Single and paired replacements in a minibinder against SixA

The target was phosphohistidine phosphatase SixA from Bacteroidota.

Target sequence: MKILYLMRHAKSSWNFDGLSDKERPLNNRGRTDAPQMGQALAERNIQLDLLVSSPAVRALSTAALVAKELNYPPERIQVLDGIYEADLDRLVGIVQELPDDVNSVLLVGHNPTITDTVNYLSPSAVHEMTTAAVVCLHFQTEHWADAHRHNAELYFVDTPKNHED

Starting binder: QTAYERFLLYRKDMDKEEEELLFKFLMELLGVGSKEEAMEKIKNMPDEEAKAVLKEAFGELEEAQ

Predicted starting complex, target first:
Amino acid sequence: MKILYLMRHAKSSWNFDGLSDKERPLNNRGRTDAPQMGQALAERNIQLDLLVSSPAVRALSTAALVAKELNYPPERIQVLDGIYEADLDRLVGIVQELPDDVNSVLLVGHNPTITDTVNYLSPSAVHEMTTAAVVCLHFQTEHWADAHRHNAELYFVDTPKNHED
Amino acid sequence: QTAYERFLLYRKDMDKEEEELLFKFLMELLGVGSKEEAMEKIKNMPDEEAKAVLKEAFGELEEAQ
């Protein structure tokens, strides 16, 4: 069985003059929400074999904050350049090219493509992936290349709002 | 990379509710009645002016959240 966690990066800020889009950092809310979602995943007793992220600072920062809560070594986070401006076909292809020696993978990406990918693999799963939302999909296969909607099961959807008091 | 070009990328990745609120502020600042008109003004203004307009609109967005 292959387990995929699809996560949209946490909330970022605009107001850093001189920065490119890839360099925009998380804002204060994003720095609160990302570790909270990491804690929520830890409370589910998940263990990741691999954490992949877009090269965008907001995605990598989200990945690092989640990794800390999961005791996943941040130096083992894999940066995949192709996630940053992936369309649906490219992101599905990235998932299907994951190494078969990993069985549980967290991928940190961007809208609209992260939403489109979730709904492609699990029809009508979400209206929209909000910032820091996580979706867990199970695939009844031994190979990532065979991960497809026919063998996908939606296991959970979680968001920062689910943890607000 | 111009402020307009950076904003196109940012907009693509925004929450729908956040985008609506930001454009409310942009339309007020620019004196226009639609998102399309706001985008056209930002596209055609000098880059330093576009930076200032976007900085103000995003500042108002942060205050509202």

All structures and outcomes here were computed, with designs judged at the predicted interface, and nothing was measured.

Candidate 1. p.Asp15Gln with p.Phe58Met, against the starting design as baseline: predicted binding was worse. Binder Asp15 had formed a salt bridge with target Arg8, while Phe58 in binder helix 4 had rested against target Trp14. The variant could not be placed reliably on the target. Losing either the charge or the aromatic ring could have been responsible.

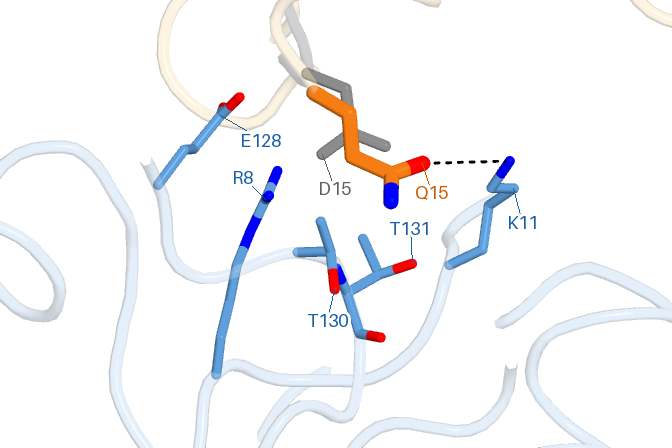
Binder p.Asp15Gln near target Arg8, Lys11 and Glu128, with the old side chain gray, the new one orange and target residues blue. These views use one predicted model apiece and draw its polar contacts as dashes; the discussion ignores those that don't recur across predictions.

Candidate 2. The p.Ala3Tyr variant was predicted to bind about as strongly as the baseline. Ala3, early in binder helix 1, had only grazed target Trp14. Tyrosine reached target Phe16, packing against it and hydrogen bonding to its backbone. These contacts brought no clear benefit, and alanine stayed.

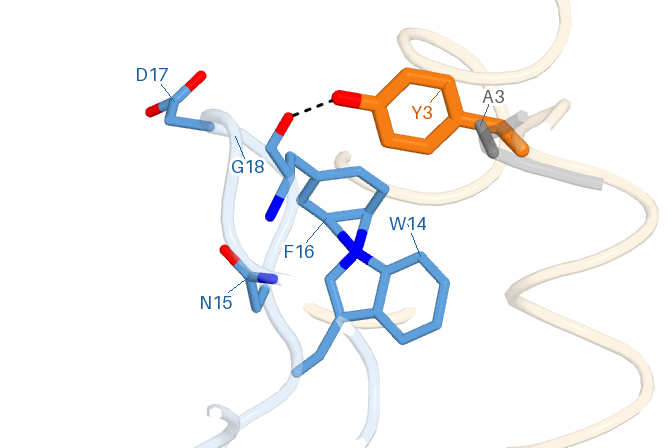
Binder p.Ala3Tyr beside target Trp14, Asn15 and Phe16.

Candidate 3. Put simply, p.Lys55Glu left the modelled grip on the target much as before. Either side chain at this helix 4 position merely brushed target Trp14. Elsewhere, binder Lys51 gained a salt bridge to target Asp17, and binder Asp15 and Lys16 settled against target Thr130 and Glu128, respectively. The charge reversal was tolerated but not kept.

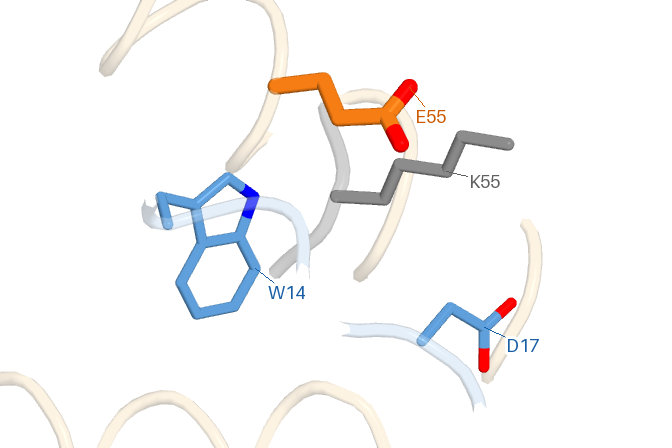
Binder p.Lys55Glu with target Trp14 and Asp17.

Candidate 4. The binder received p.Leu9Asn and p.Glu62Asn, and predicted binding suffered. Leu9 in helix 1 had lain against target Asp21, whereas Glu62 in helix 4 had no consistent partner. No dependable complex emerged. Asparagine is a relatively poor helix former, so it may have unsettled either helix, but the two effects could not be separated.

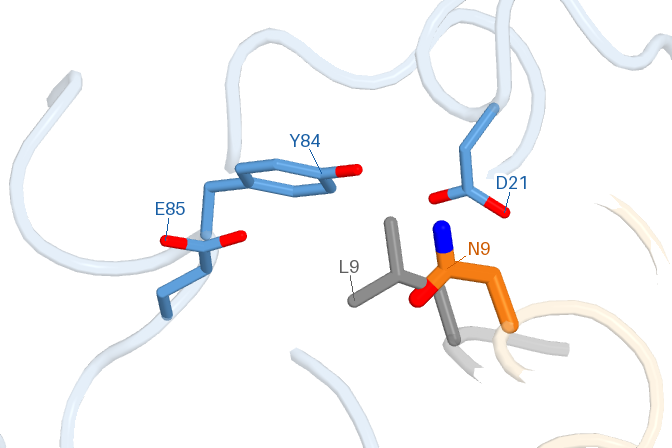
Binder p.Leu9Asn near target Asp21, Tyr84 and Glu85.

Candidate 5. p.Leu9Met against the baseline: about equivalent in predicted binding. Methionine leaned on target Asp21 just as leucine had, although binder Leu54 lost its contact with target Trp14. One helix-friendly side chain of similar size apparently served as well as the other, and leucine remained.

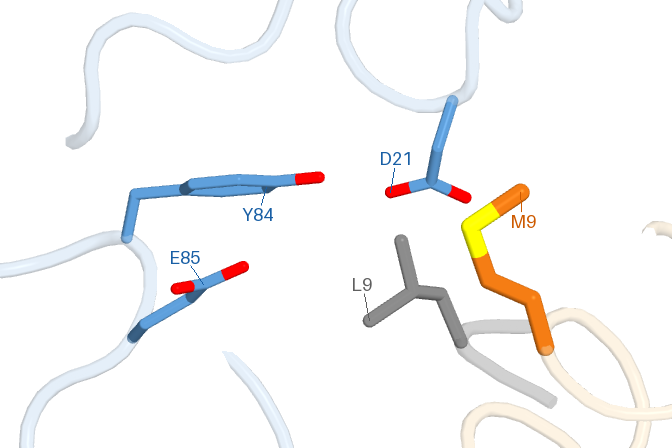
Binder p.Leu9Met with target Asp21, Tyr84 and Glu85.

Candidate 6. With p.Gln1Arg, the binder was expected to bind less strongly than the baseline. Gln1, at the binder's N terminus, had hydrogen bonded to the backbone of target Asp21. The arginine variant had no trustworthy docked arrangement, leaving the cause unclear. A positive charge near an acidic target residue was evidently no guarantee of a better model.

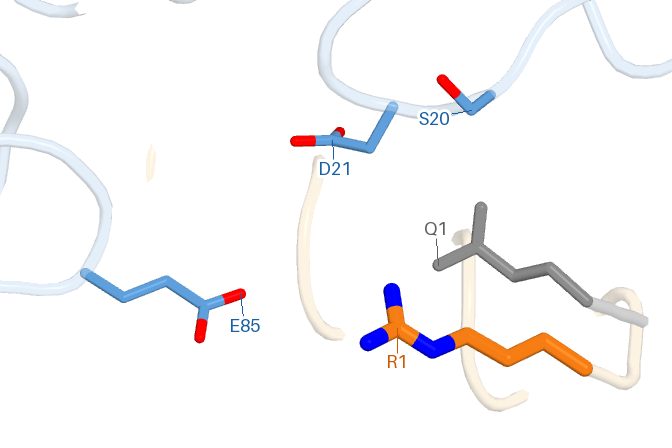
Binder p.Gln1Arg near target Ser20, Asp21 and Glu85.

Candidate 7. In short, p.Glu18Asp made the binder hold the target more tightly in the prediction. This helix 2 position kept its salt bridge to target Lys11, now with a side chain one methylene shorter. Nearby, binder Asp15 gained packing against target Thr130 and hydrogen bonds to Thr131. The shorter acid may have let the adjoining binder loop seat differently. This design became the baseline.

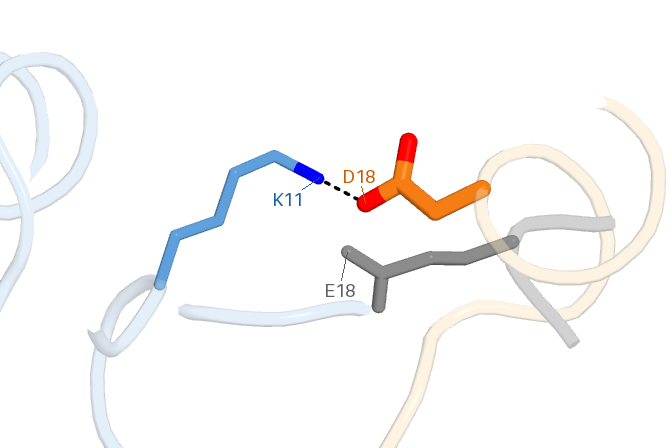
Binder p.Glu18Asp and target Lys11.

Candidate 8. The next replacement was p.Glu62Pro, and a large loss of predicted binding followed. In the new baseline, Glu62 had rested against target Asn27. Proline found no lasting contact, and binder Asp15 lost interactions with target Thr130 and Thr131. Proline lacks a backbone amide hydrogen and may have distorted the end of helix 4.

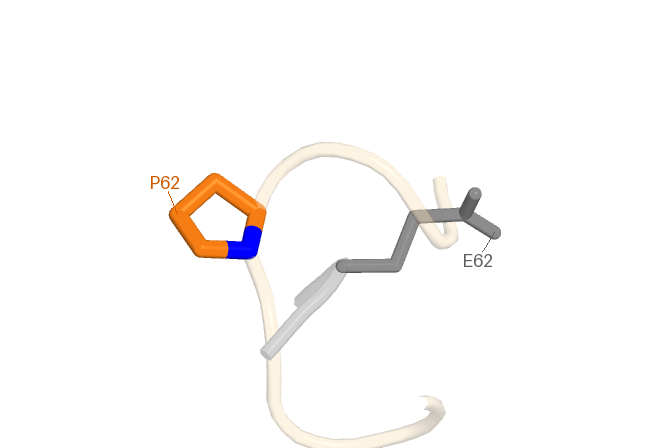
Binder p.Glu62Pro, with the old binder laid onto the new pose and no target residue near enough to draw.

Candidate 9. p.Glu60Leu with p.Glu62Asp, against the baseline: predicted binding was better. Position 60 had no regular target contact before or after. Position 62 left target Asn27, and its aspartate hydrogen bonded to the backbone of target Trp14 and Asn15 while packing on Trp14. Binder Ala3, Arg6 and Phe7 also engaged target Phe16, although Asp15 gave up its contacts with target Thr130 and Thr131. A closer fit around the Trp14 loop was a plausible explanation, but neither replacement was tested alone. Both were carried forward.

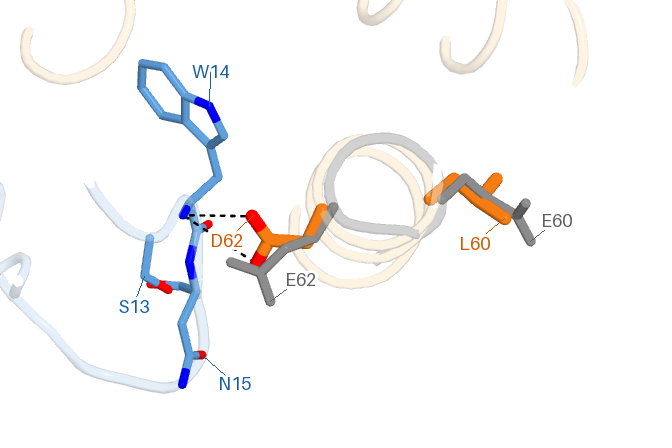
Binder p.Glu62Asp and p.Glu60Leu with target Ser13, Trp14 and Asn15, the old binder laid onto the new pose.

Candidate 10. For p.Tyr10His, computed binding was weaker than for the baseline. Tyr10 in helix 1 had nestled among target Trp14, Phe16, Asp21 and Arg24, hydrogen bonding to the backbone of Asn15 and Leu19. Histidine kept the same packing partners but exchanged those backbone bonds for one to Asp21. The smaller ring probably could not reach as far into the target loop as tyrosine and its hydroxyl.

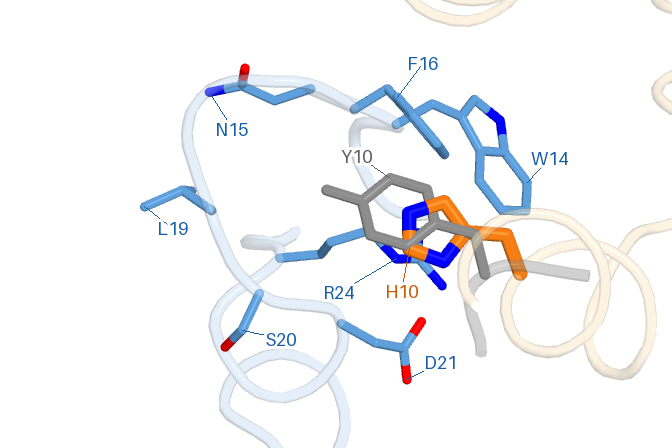
Binder p.Tyr10His among target Trp14, Asn15, Phe16, Leu19, Asp21 and Arg24.

Candidate 11. Put plainly, p.Asp13Ile with p.Asp18His made the predicted hold on the target far weaker. Asp13 in helix 1 had formed salt bridges with target Arg8 and Arg58, plus hydrogen bonds to His9, His110 and the Asn111 backbone. Asp18 had paired with target Lys11. The variant yielded no credible complex. Isoleucine seemed a particularly poor match for that arginine and histidine cluster, though its share of the loss was not isolated.

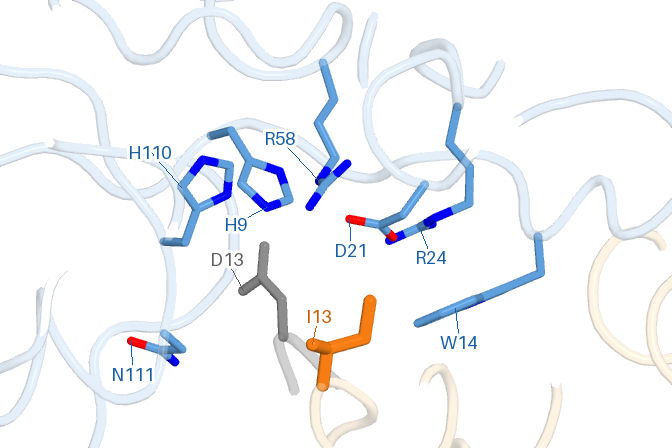
Binder p.Asp13Ile with target His9, Arg58, His110 and Asn111.

Candidate 12. The binder was changed by p.Asp62Arg and p.Gln65Phe, which impaired modelled binding. Arg62 still packed on target Trp14 and bonded to its backbone, but lacked the aspartate's bond to Asn15. At the binder's C terminus, Gln65 had touched target Lys11, while phenylalanine found no stable partner. Either loss could have mattered, and neither replacement was kept.

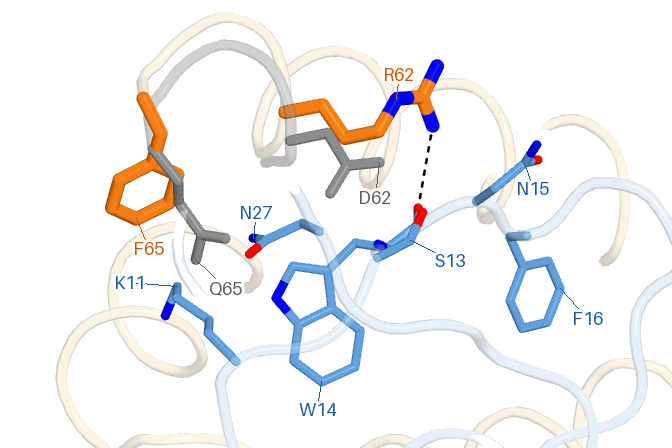
Binder p.Asp62Arg and p.Gln65Phe near target Lys11, Trp14 and Asn15.

Candidate 13. p.Leu9Glu against the baseline: better predicted binding. Glutamate kept the packing on target Asp21 but placed a negative charge close to both Asp21 and Glu85, which would ordinarily be unfavorable. Binder Ala3 also lost touch with target Phe16. The contacts did not explain the gain, but this design became the baseline.

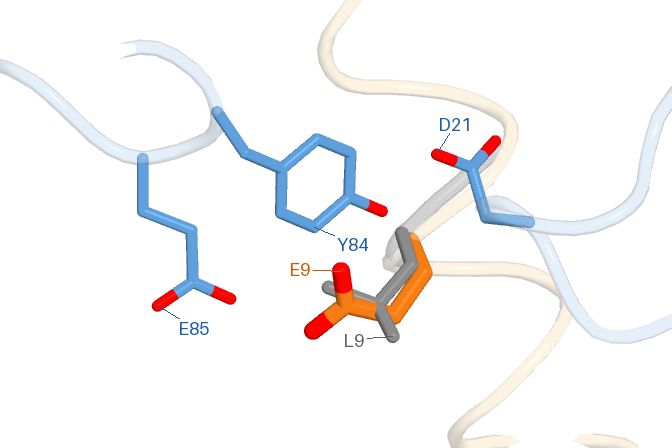
Binder p.Leu9Glu beside target Asp21, Tyr84 and Glu85.

Candidate 14. The p.Tyr10Glu variant was predicted to bind far less strongly than the baseline. Glutamate gained a salt bridge to target Arg24, but sat near the like charge of Asp21 and lost both the Phe16 packing and the backbone bonds to Asn15 and Leu19. Binder Arg6 also came away from target Phe16 and Gly18. New contacts from binder Asp15 to target Lys11, Thr130 and Thr131 did not compensate. Together with the histidine result, this suggested that the site needed both tyrosine's ring and its hydrogen-bonding reach.

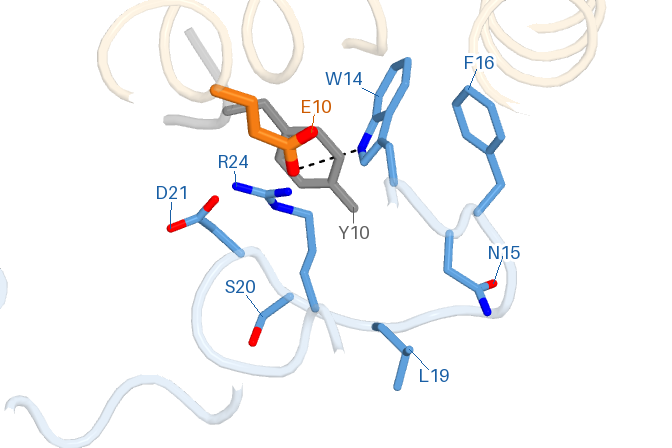
Binder p.Tyr10Glu among target Trp14, Phe16, Leu19, Asp21 and Arg24.

Candidate 15. Simply put, p.Asp62Phe greatly loosened the computed hold on the target. Asp62 had packed on target Trp14 and bonded to its backbone, whereas phenylalanine made no persistent contact. Backbone bonds from binder Arg6 to target Phe16 and Leu19, and from binder Tyr10 to target Asn15, disappeared too. A phenyl side chain cannot supply the aspartate's hydrogen bond, which may have helped steady the whole target loop.

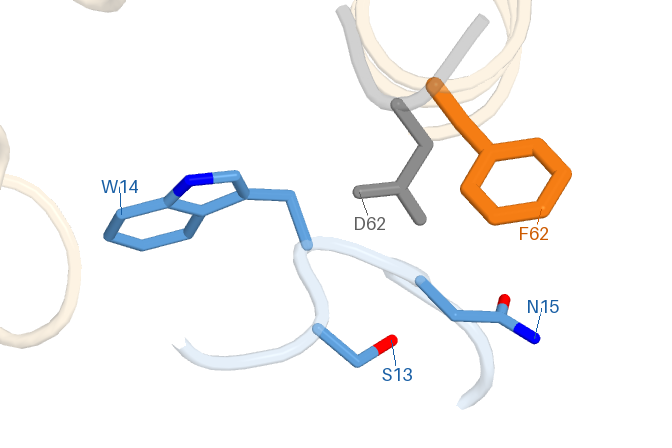
Binder p.Asp62Phe near target Ser13, Trp14 and Asn15.

Candidate 16. The binder took p.Asp18Asn, with no clear net effect on predicted binding. The salt bridge to target Lys11 vanished, and asparagine only skimmed target Trp14. Binder Arg6 and Gln65 also lost packing on target Gly18 and Lys11, respectively. Since the neutral amide did about as well, the earlier advantage of aspartate over glutamate may have reflected length more than charge. Asp18 stayed.

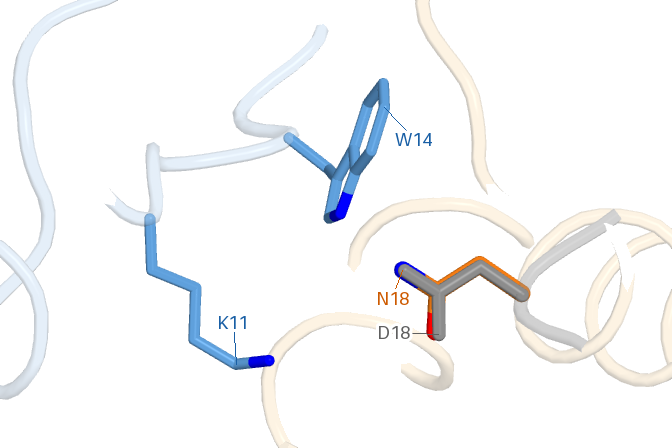
Binder p.Asp18Asn with target Lys11 and Trp14.

Candidate 17. p.Asp18Leu with p.Leu54Lys, against the baseline: far worse predicted binding. The pair removed the acid facing target Lys11 and put a charge where Leu54, in helix 4, had packed on target Phe16. No convincing bound position was found. Given the asparagine result, losing the salt bridge alone seemed an insufficient explanation. A hydrophobic residue at 18, a lysine against the aromatic ring, or both could have been the cause.

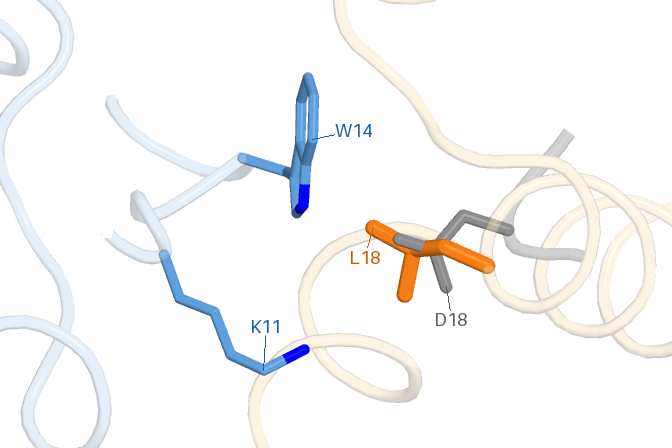
Binder p.Asp18Leu near target Lys11 and Trp14.

Candidate 18. With p.Lys12Ser, modelled binding fell far below the baseline. Both side chains at this helix 1 position made only glancing contact with target Asn111 and Pro112. Binder Asp15 gained a salt bridge to target Lys11, and binder Arg6 lost packing on target Gly18. These shifts hardly explained so large a drop. Serine's lower helix propensity, just before Asp13, was one possibility.

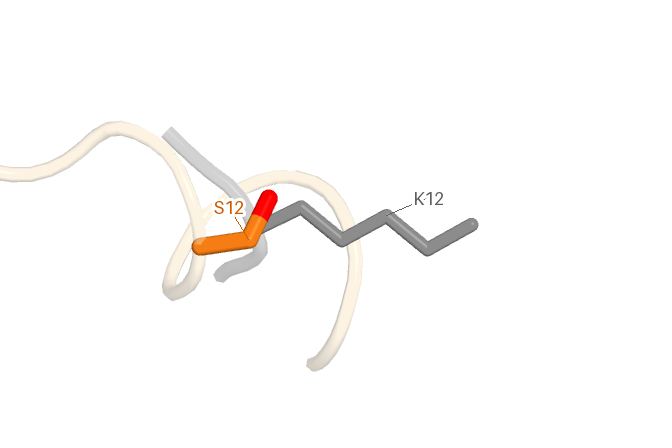
Binder p.Lys12Ser, with no target residue close enough to be drawn.

Candidate 19. In plain terms, p.Phe58Tyr was expected to make the binder stick less tightly. Both rings packed against target Trp14 and Phe16, so the contact partners gave no explanation. The added hydroxyl gained no hydrogen bond to the target and may have been costly to accommodate in this aromatic patch. Phe58 was retained.

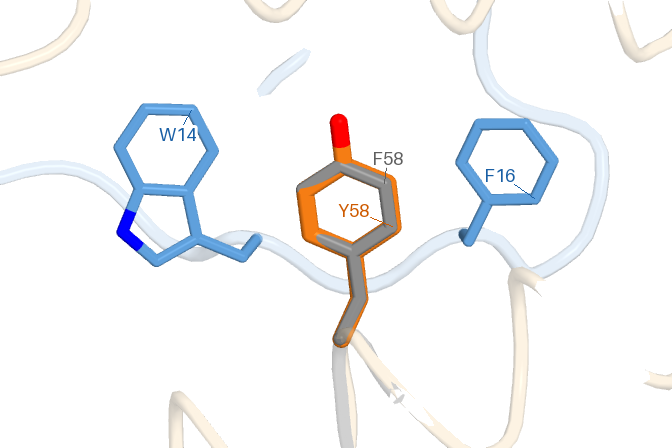
Binder p.Phe58Tyr against target Trp14 and Phe16.

The best design overall was candidate 13, carrying p.Leu9Glu, p.Glu18Asp, p.Glu60Leu and p.Glu62Asp. It had a confidently modelled interface and was predicted to bind far better than the starting design.

Final binder: QTAYERFLEYRKDMDKEDEELLFKFLMELLGVGSKEEAMEKIKNMPDEEAKAVLKEAFGLLDEAQ

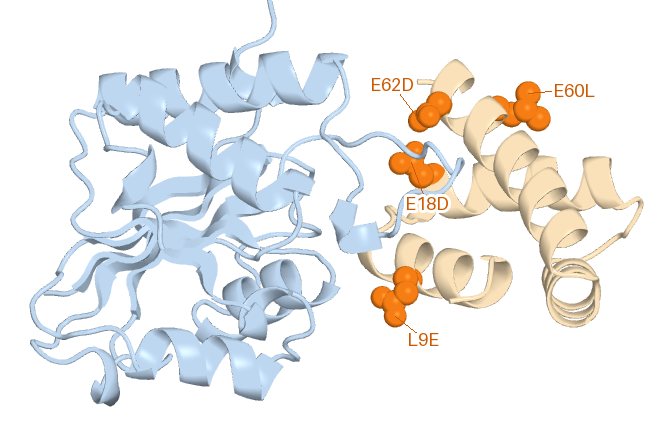
The whole final complex, with the target pale blue, the binder pale orange and side chains that differ from the start as orange spheres.

The predictions favored a binder that engaged two parts of SixA. One was the loop around target Trp14 and Phe16, which suited a mix of nonpolar packing and hydrogen bonds to its backbone. Binder Tyr10 supplied both, and neither histidine nor glutamate could stand in for it. Arg6 bonded to the loop backbone, while Phe7, Met14, Leu54, Phe58 and Leu61 covered the target's rings, with phenylalanine preferred to tyrosine at 58. Position 62 did best with a short hydrogen-bonding aspartate, which arrived together with Leu60.

The other part was the basic site around target Arg8, His9, Arg58 and His110. Binder Asp13 sat in it, and Asp15 also paired with Arg8. The models supported keeping both acids, although each was only ever replaced alongside another residue. Facing target Lys11, position 18 suited a short polar side chain, either aspartate or asparagine. Glutamate was favored at 9 despite its acidic neighbors, and Gln1 and Lys12 were worth keeping, for reasons the contacts left unclear.

The predictions argued against proline or phenylalanine at 62, serine at 12, arginine at 1, and added polarity against the target's aromatic rings at 58. They also gave little reason to chase contacts for their own sake: a new bond from position 3 brought no clear gain, and a salt bridge from position 10 did not make up for the tyrosine it replaced.